# A nanobody against a sterol carrier protein

Our target is the sterol carrier protein of Nocardioides faecalis.

Target sequence: MGFKDADEVRHFVGGVFLTGFAHPEIGPRLRDSAVVLRLVFTEPASELVVDMPGGRIGAAEDLPEPTVVMRVKAAFANAYFQGRLNLPLAIARRQIAVEGALGGVLKLAPLSAILVPDYVASLRAERRDDLIVR

Starting nanobody, numbered sequentially along the chain: QVQLQESGGGLVQPGGSLRLSCAASGLTGRILAASWYRQAPGKERELVATTTVFFAGPQYADSVKGRFTISRDNAKNTVSLQMNSLKPEDTAVYYCNLWLGSSSYFEQYWGQGTQVTVSS

This is the structural model for those sequences.
Amino acid sequence: MGFKDADEVRHFVGGVFLTGFAHPEIGPRLRDSAVVLRLVFTEPASELVVDMPGGRIGAAEDLPEPTVVMRVKAAFANAYFQGRLNLPLAIARRQIAVEGALGGVLKLAPLSAILVPDYVASLRAERRDDLIVR
Amino acid sequence: QVQLQESGGGLVQPGGSLRLSCAASGLTGRILAASWYRQAPGKERELVATTTVFFAGPQYADSVKGRFTISRDNAKNTVSLQMNSLKPEDTAVYYCNLWLGSSSYFEQYWGQGTQVTVSS
Repeated sequence: MGFKDADEVRHFVGGVFLTGFAHPEIGPRLRDSAVVLRLVFTEPASELVVDMPGGRIGAAEDLPEPTVVMRVKAAFANAYFQGRLNLPLAIARRQIAVEGALGGVLKLAPLSAILVPDYVASLRAERRDDLIVR
Repeated sequence: QVQLQESGGGLVQPGGSLRLSCAASGLTGRILAASWYRQAPGKERELVATTTVFFAGPQYADSVKGRFTISRDNAKNTVSLQMNSLKPEDTAVYYCNLWLGSSSYFEQYWGQGTQVTVSS
């Protein structure tokens, strides 16, 4: 039980960042952050770059060099965006591997809590209720 | 090719109303988000209103809550912004923005902008 393939991971996780950019309060804070985040997922393998200053989400070849790379199982990313994984603790437990400028990401992390209801709603709207963590 | 065309801008007195429209053509994917931004002279562009397939409902900047309403007509591929109780501070160029989802990744497109001037 998990994400079907790489495209589904990018769809739902990318959707969170899209929602953040399109959010009147969160969007400006993302754009001011100077963070270029590369997310590298496993199980299934997938990848996504989020260019915070540019307000773009996409493939590494189209976007600036990342300031930080985070490596994580897709299931842990799913739990994180549902508020079921604490970012500093997950890093300490090696559930998330980080390379580069972590400080910028840690400043943005509290904003993800605002988007938890939206992420859960997106899973239901796409008939992936099975991904909702209790 | 994706093209966005805004319309409905103009000159209006304080307290008046305008309805902006954004017509999209040449779409290569699903509209995942539709937004209106504005930029006043000498200021940074700011998000005014947005709706996404990922939100439970529309989101608005605090400065326009209760006065502006964003809506979508998926059959016509149009996005509208109803602006009521307009104030001089709402004077700006208003831009339509769309996020499309395709087999590749997320693609973002902007309109050319339409001027809204609120003045007595």

Every structure and binding effect we discuss is predicted by computation, not measured.

## The CDR2 and CDR3 loops

We begin in the nanobody's CDR2 with p.Thr52Gln/p.Phe55Arg, and predicted binding is essentially unchanged. Thr52 only grazes the target, whereas Gln52 hydrogen-bonds to target Thr19. Arg55 gives up the phenylalanine's contact with target His23 but forms a salt bridge with target Asp118. The new polar contacts may simply offset lost packing. The starting design remains our reference, the best so far.

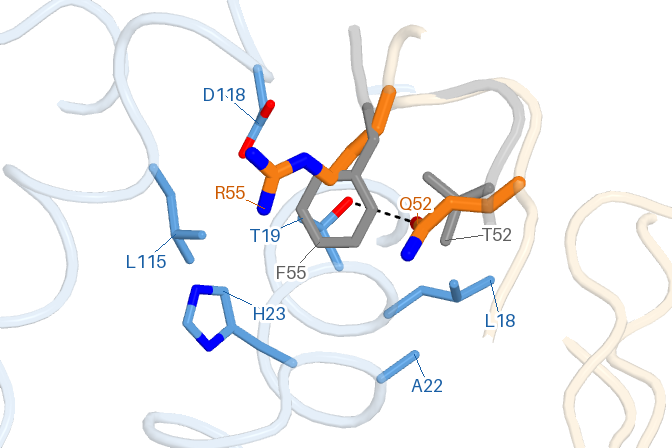
The changes p.Thr52Gln/p.Phe55Arg near target Thr19, His23 and Asp118, with old side chains in gray, new ones in orange and target residues in blue. Only one of the repeated predictions is pictured each time, with dashes for its possible hydrogen bonds; some don't hold up in repeat predictions, and the text doesn't count them.

Now take p.Tyr105Val in CDR3. Again, predicted binding stays about the same. The tyrosine lies against target Arg10, Gly58 and Ala59, while the smaller valine makes no lasting contact. Binder Phe55 also loses target His23, and binder Phe106 loses target Arg10. The contacts don't explain why this costs so little, and we keep the reference.

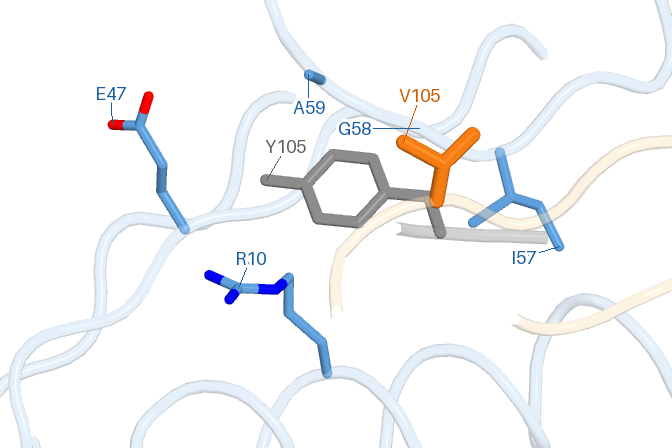
The change p.Tyr105Val beside target Arg10, Gly58 and Ala59.

With p.Phe54Gly/p.Trp99Tyr, we have a far poorer predicted binder. In the reference, Phe54 of CDR2 rests on target His11, Gly15, Leu18 and Ser122, and Trp99 of CDR3 covers target Leu18, Phe21 and Ile57. The variant cannot be placed reliably on the target. Removing one ring and shrinking another plausibly costs hydrophobic burial, but we cannot divide the blame.

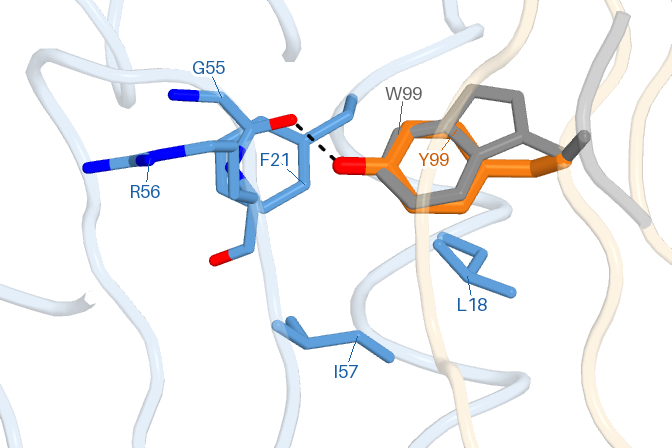
The p.Trp99Tyr change with target Leu18, Phe21 and Ile57.

The pair p.Ala33Ser/p.Phe54Ile is computed to be strongly unfavorable. Ala33, in CDR1, only brushes target Leu18, and serine puts a hydroxyl near that greasy side chain. Isoleucine keeps position 54 hydrophobic, but its branched shape may fit the target's helices less well than a flat ring. With no trustworthy pose for this variant, both ideas remain conjecture, and the reference stands.

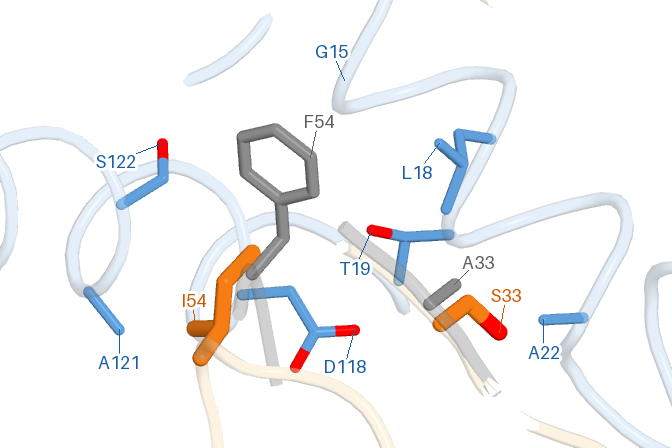
The changes p.Ala33Ser/p.Phe54Ile near target Gly15, Leu18 and Ser122.

## Along CDR3 and its surroundings

We turn to p.Ser104Gly/p.Tyr105Trp, and the modelled interface improves. Ser104 skims target Arg10, and Gly104 lightly touches target Asp7 and His11 as well. Trp105 keeps the tyrosine's partners, target Arg10, Gly58 and Ala59. The larger ring may cover them more fully, or glycine may let the loop settle closer. We carry both changes forward as the new reference.

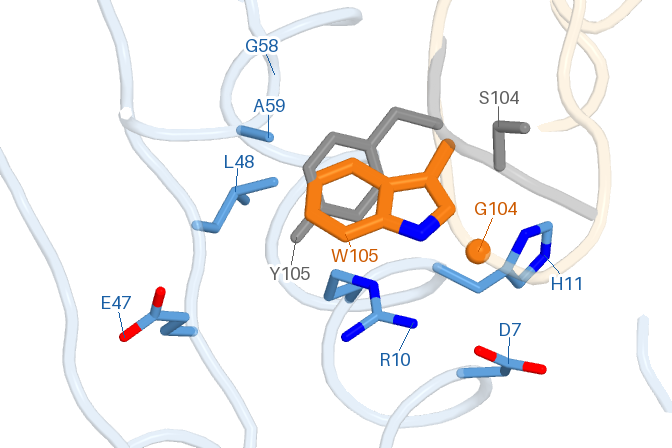
The changes p.Ser104Gly/p.Tyr105Trp with target Asp7, Arg10, His11, Gly58 and Ala59.

Next door, p.Phe106Tyr sharply reduces predicted binding. Phe106 sits against target Arg10, His11, Gly14, Leu18 and Ile57. Tyrosine keeps most of that, trades Arg10 for Gly15, and hydrogen-bonds to the target backbone at His11 and Gly15. Binder Trp105 even picks up target Leu48. Why the penalty, then? Perhaps the hydroxyl crowds the helix, or sheds its water for backbone groups that already have partners. We keep phenylalanine.

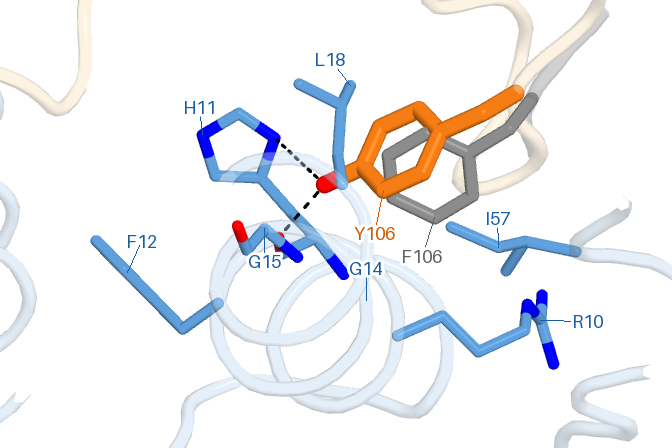
The change p.Phe106Tyr among target His11, Gly14, Gly15, Leu18 and Ile57.

The single change p.Gly101Glu gives a better predicted binder. Glycine makes no persistent contact here, but glutamate reaches target His11, lying against it and forming a hydrogen bond. A carboxylate is a natural partner for a histidine NH. Meanwhile, the backbone of binder Gly104 gains a hydrogen bond to target Arg10 as binder Phe106 lets go of that arginine, suggesting that the loop adjusts. This variant becomes the reference.

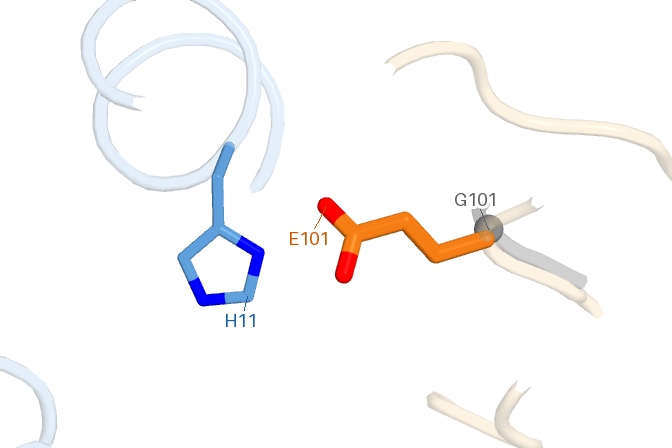
The change p.Gly101Glu beside target His11.

Under p.Thr50Trp/p.Trp99Glu, the modelled interface deteriorates badly. Trp99 spans target Leu18, Phe21, Arg56 and Ile57, and glutamate retains only Leu18. In CDR2, Trp50 adds target Thr19 to the threonine's contact with target Ala22. Binder Ala33 gains target Leu18, but framework Leu47 comes away from target His23 and Pro24, and binder Phe55 from that same histidine. A charge on a hydrophobic patch is a likely liability, though bulk at position 50 may also contribute. Neither change is kept.

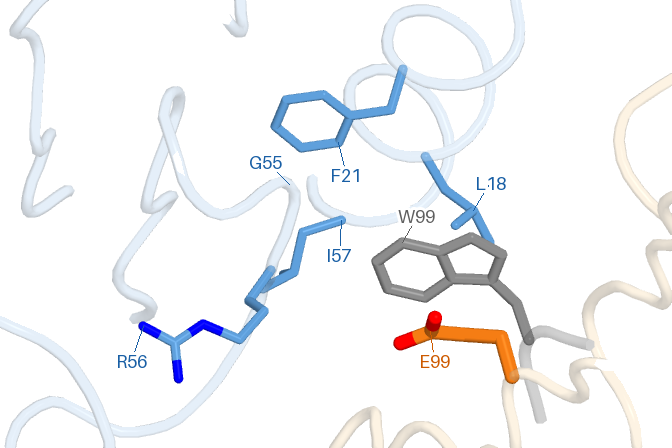
The p.Trp99Glu change with target Leu18, Phe21, Arg56 and Ile57.

## Across the three loops

Consider p.Arg30Asn/p.Phe55Lys, which is computed to be favorable. In CDR1, Asn30 abandons the arginine's salt bridge with target Glu126 and finds no stable partner. Lys55 leaves target Thr19 and His23 but stays against target Asp118, now with a salt bridge. Target Leu18 gains binder Ala33 and loses binder Phe54.

Charge pairing at Asp118 is an appealing explanation, but remember that Arg55 made that bridge in a variant with no net predicted gain. We cannot credit lysine alone, and both changes enter the reference.

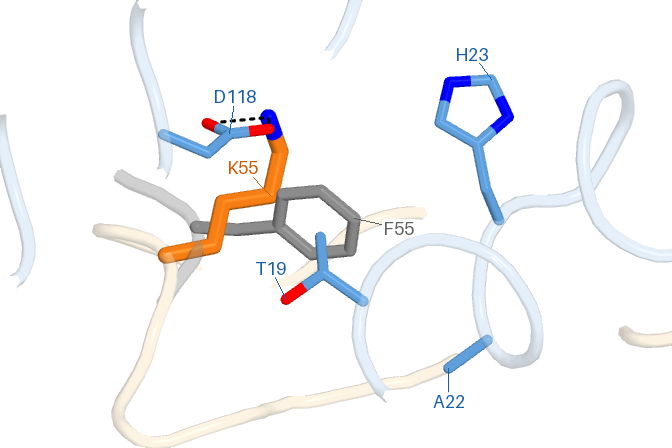
The p.Phe55Lys change near target Thr19, His23 and Asp118.

Back in CDR3, p.Ser103Phe/p.Phe106Tyr is a poorer predicted binder. Ser103 has only a glancing contact with target Asp7, and the phenylalanine finds nothing to hold. Tyr106 keeps the existing packing and again hydrogen-bonds to the target backbone at His11 and Gly15. Its earlier showing makes it the likelier culprit, although the penalty is milder this time. The reference stays.

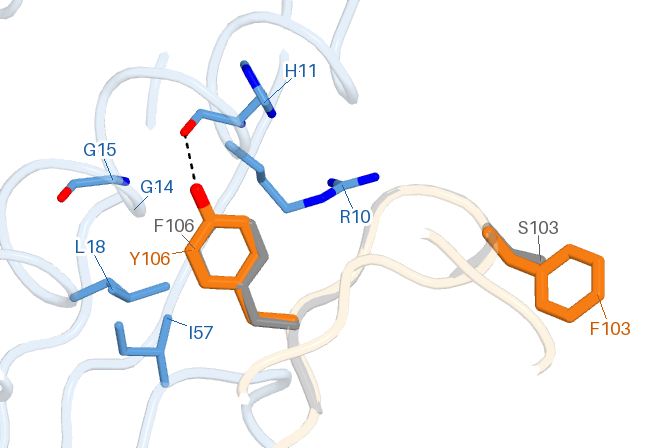
The changes p.Ser103Phe/p.Phe106Tyr with target His11, Gly14, Gly15 and Leu18.

For p.Phe54Asn/p.Lys55Tyr in CDR2, predicted binding is greatly reduced. Asn54 leaves target His11 and Gly15, touching target Ser122 and Ala125 instead. Tyr55 still meets target Asp118 but cannot form the salt bridge. Binder Ala33 and Trp99 lose contacts too, and new hydrogen bonds from binder Thr50 and Ser103 evidently don't compensate. Either the missing ring or the missing charge could matter, so we keep the reference.

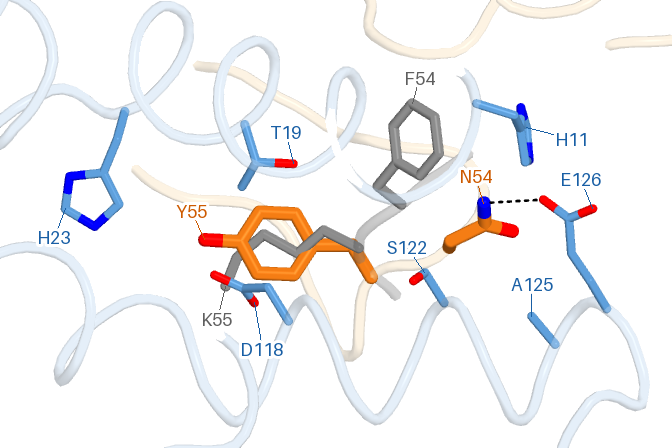
The changes p.Phe54Asn/p.Lys55Tyr near target His11, Asp118, Ser122 and Ala125.

The variant p.Trp105Phe/p.Phe106Tyr is computed to be very unfavorable. The smaller ring at 105 keeps target Arg10 and Ala59 but loses Gly58, while binder Phe54 regains target Leu18. Tyr106 makes its familiar hydrogen bonds to the target backbone. Since that tyrosine carries a large predicted penalty by itself, we learn little about Phe105, and neither is adopted.

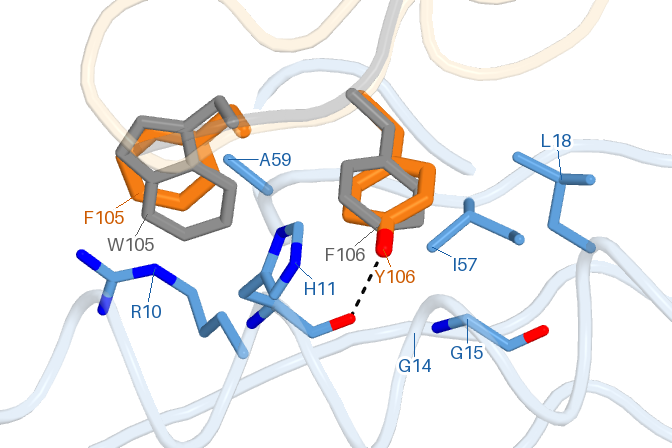
The changes p.Trp105Phe/p.Phe106Tyr with target Arg10, His11, Gly15 and Ala59.

What about p.Glu101Gln/p.Ser103Asn? The modelled interface deteriorates markedly. Yet Gln101 lies against target His11 and hydrogen-bonds to it just as glutamate does, Asn103 grazes target Asp7 as serine does, and binder Phe106 recovers target Arg10. The contacts don't account for the result. The negative charge may matter near the target's histidine and arginine, or asparagine may disturb the loop. The reference is retained.

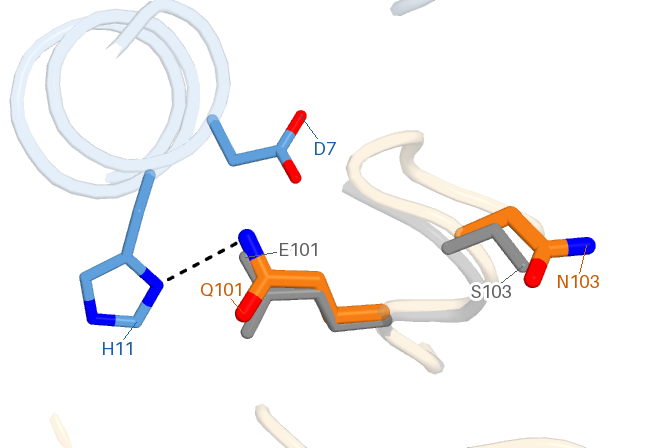
The changes p.Glu101Gln/p.Ser103Asn beside target Asp7 and His11.

Staying in CDR3, p.Trp99His/p.Gly104Asp yields a much poorer predicted binder. No dependable pose emerges, so we reason from the reference. Histidine is smaller and more polar than the tryptophan covering target Leu18, Phe21, Arg56 and Ile57. Aspartate could restrict the backbone where Gly104 hydrogen-bonds to target Arg10. Either could hurt, and we take neither forward.

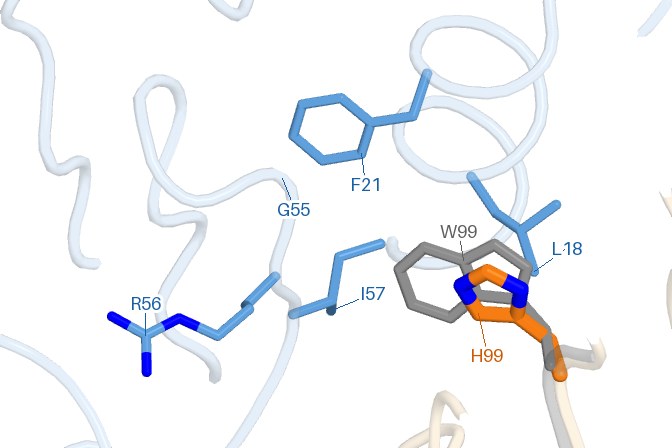
The p.Trp99His change, laid onto the earlier design's pose, with target Leu18, Phe21, Arg56 and Ile57.

## CDR1 and its CDR3 neighbors

With p.Leu32Arg/p.Trp105Tyr, predicted binding is reduced. Arg32 still touches target Leu18, but brings a charge to a hydrophobic partner. Tyr105 lies against target Arg10 and hydrogen-bonds to it, while losing target Gly58 and Ala59. Nearby packing shifts as well: binder Ala33 loses target Leu18, binder Phe54 loses target His11, and binder Trp99 trades target Arg56 for Gly55. Thinner packing may be the cause, and the reference holds.

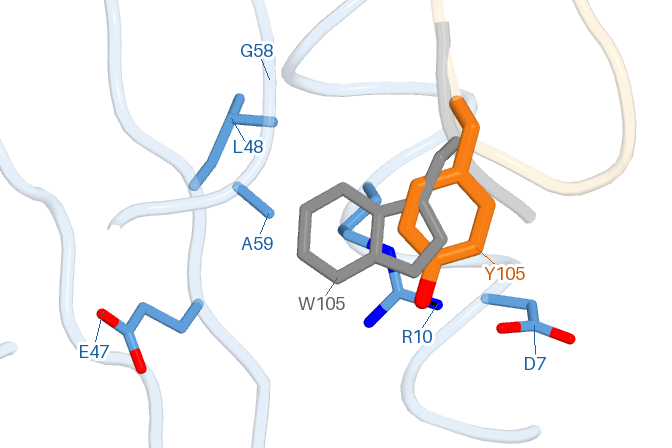
The p.Trp105Tyr change near target Arg10, Gly58 and Ala59.

The combination p.Ser35Phe/p.Gly104Lys is computed to be unfavorable. Ser35 hardly reaches target Ala22, whereas Phe35 presses on target Leu18, Phe21 and Ala22. But binder Trp99 loses target Phe21 and Arg56, and binder Leu47 loses target His23, so the new ring may be displacing its neighbors. Lys104 exchanges the backbone hydrogen bond to target Arg10 for a salt bridge with the target's Asp62. We keep neither change.

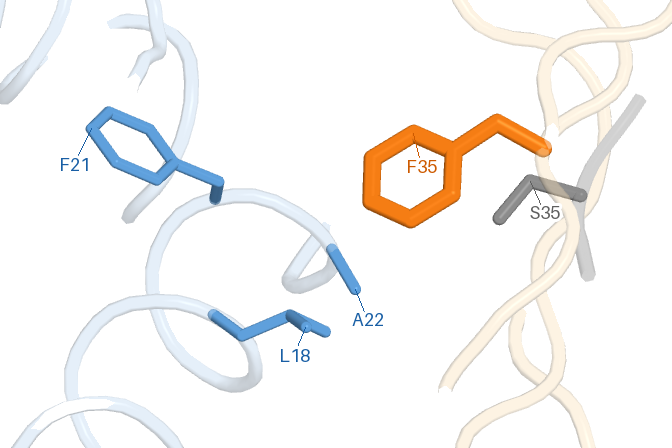
The p.Ser35Phe change with target Leu18, Phe21 and Ala22.

## The whole interface

Our best design is therefore p.Arg30Asn/p.Phe55Lys/p.Gly101Glu/p.Ser104Gly/p.Tyr105Trp. It is a far better predicted binder than the starting nanobody, and its interface is modelled with confidence.

Its sequence: QVQLQESGGGLVQPGGSLRLSCAASGLTGNILAASWYRQAPGKERELVATTTVFKAGPQYADSVKGRFTISRDNAKNTVSLQMNSLKPEDTAVYYCNLWLESSGWFEQYWGQGTQVTVSS

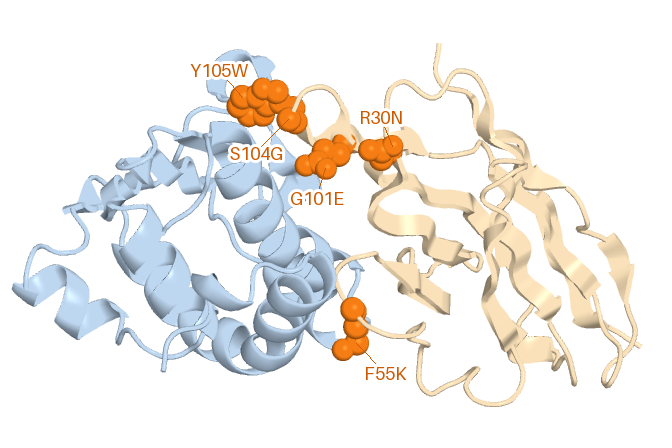
The whole final complex, with the target in pale blue, the binder in pale orange and side chains that differ from the start as orange spheres.

So what does this target want? The predictions favor a hydrophobic center around target Leu18, with binder Trp99 reaching target Phe21 and Ile57, and binder Phe54 and Phe106 against the helix bearing target His11 and Gly15. The case for Phe106 is the most direct. Every variant replacing Phe54 or Trp99 is a much poorer predicted binder, but each includes another change. Binder Leu32 and Ala33 also meet target Leu18, while binder Leu47 and Thr50 cover target Ala22.

Around that center, the predictions favor glutamate at binder position 101 for target His11, a gain we see in isolation. They favor Gly104 with Trp105 near target Arg10, and Asn30 with Lys55, the lysine facing target Asp118, though we can vouch for these only as pairs.

They argue against a hydroxyl on the binder's ring at 106 and, less directly, against smaller or polar residues at 54 and 99, a charge at 32, or extra bulk at 35 and 50. Above all, they favor preserving the aromatic packing, since a new hydrogen bond or salt bridge is no guarantee of better predicted binding.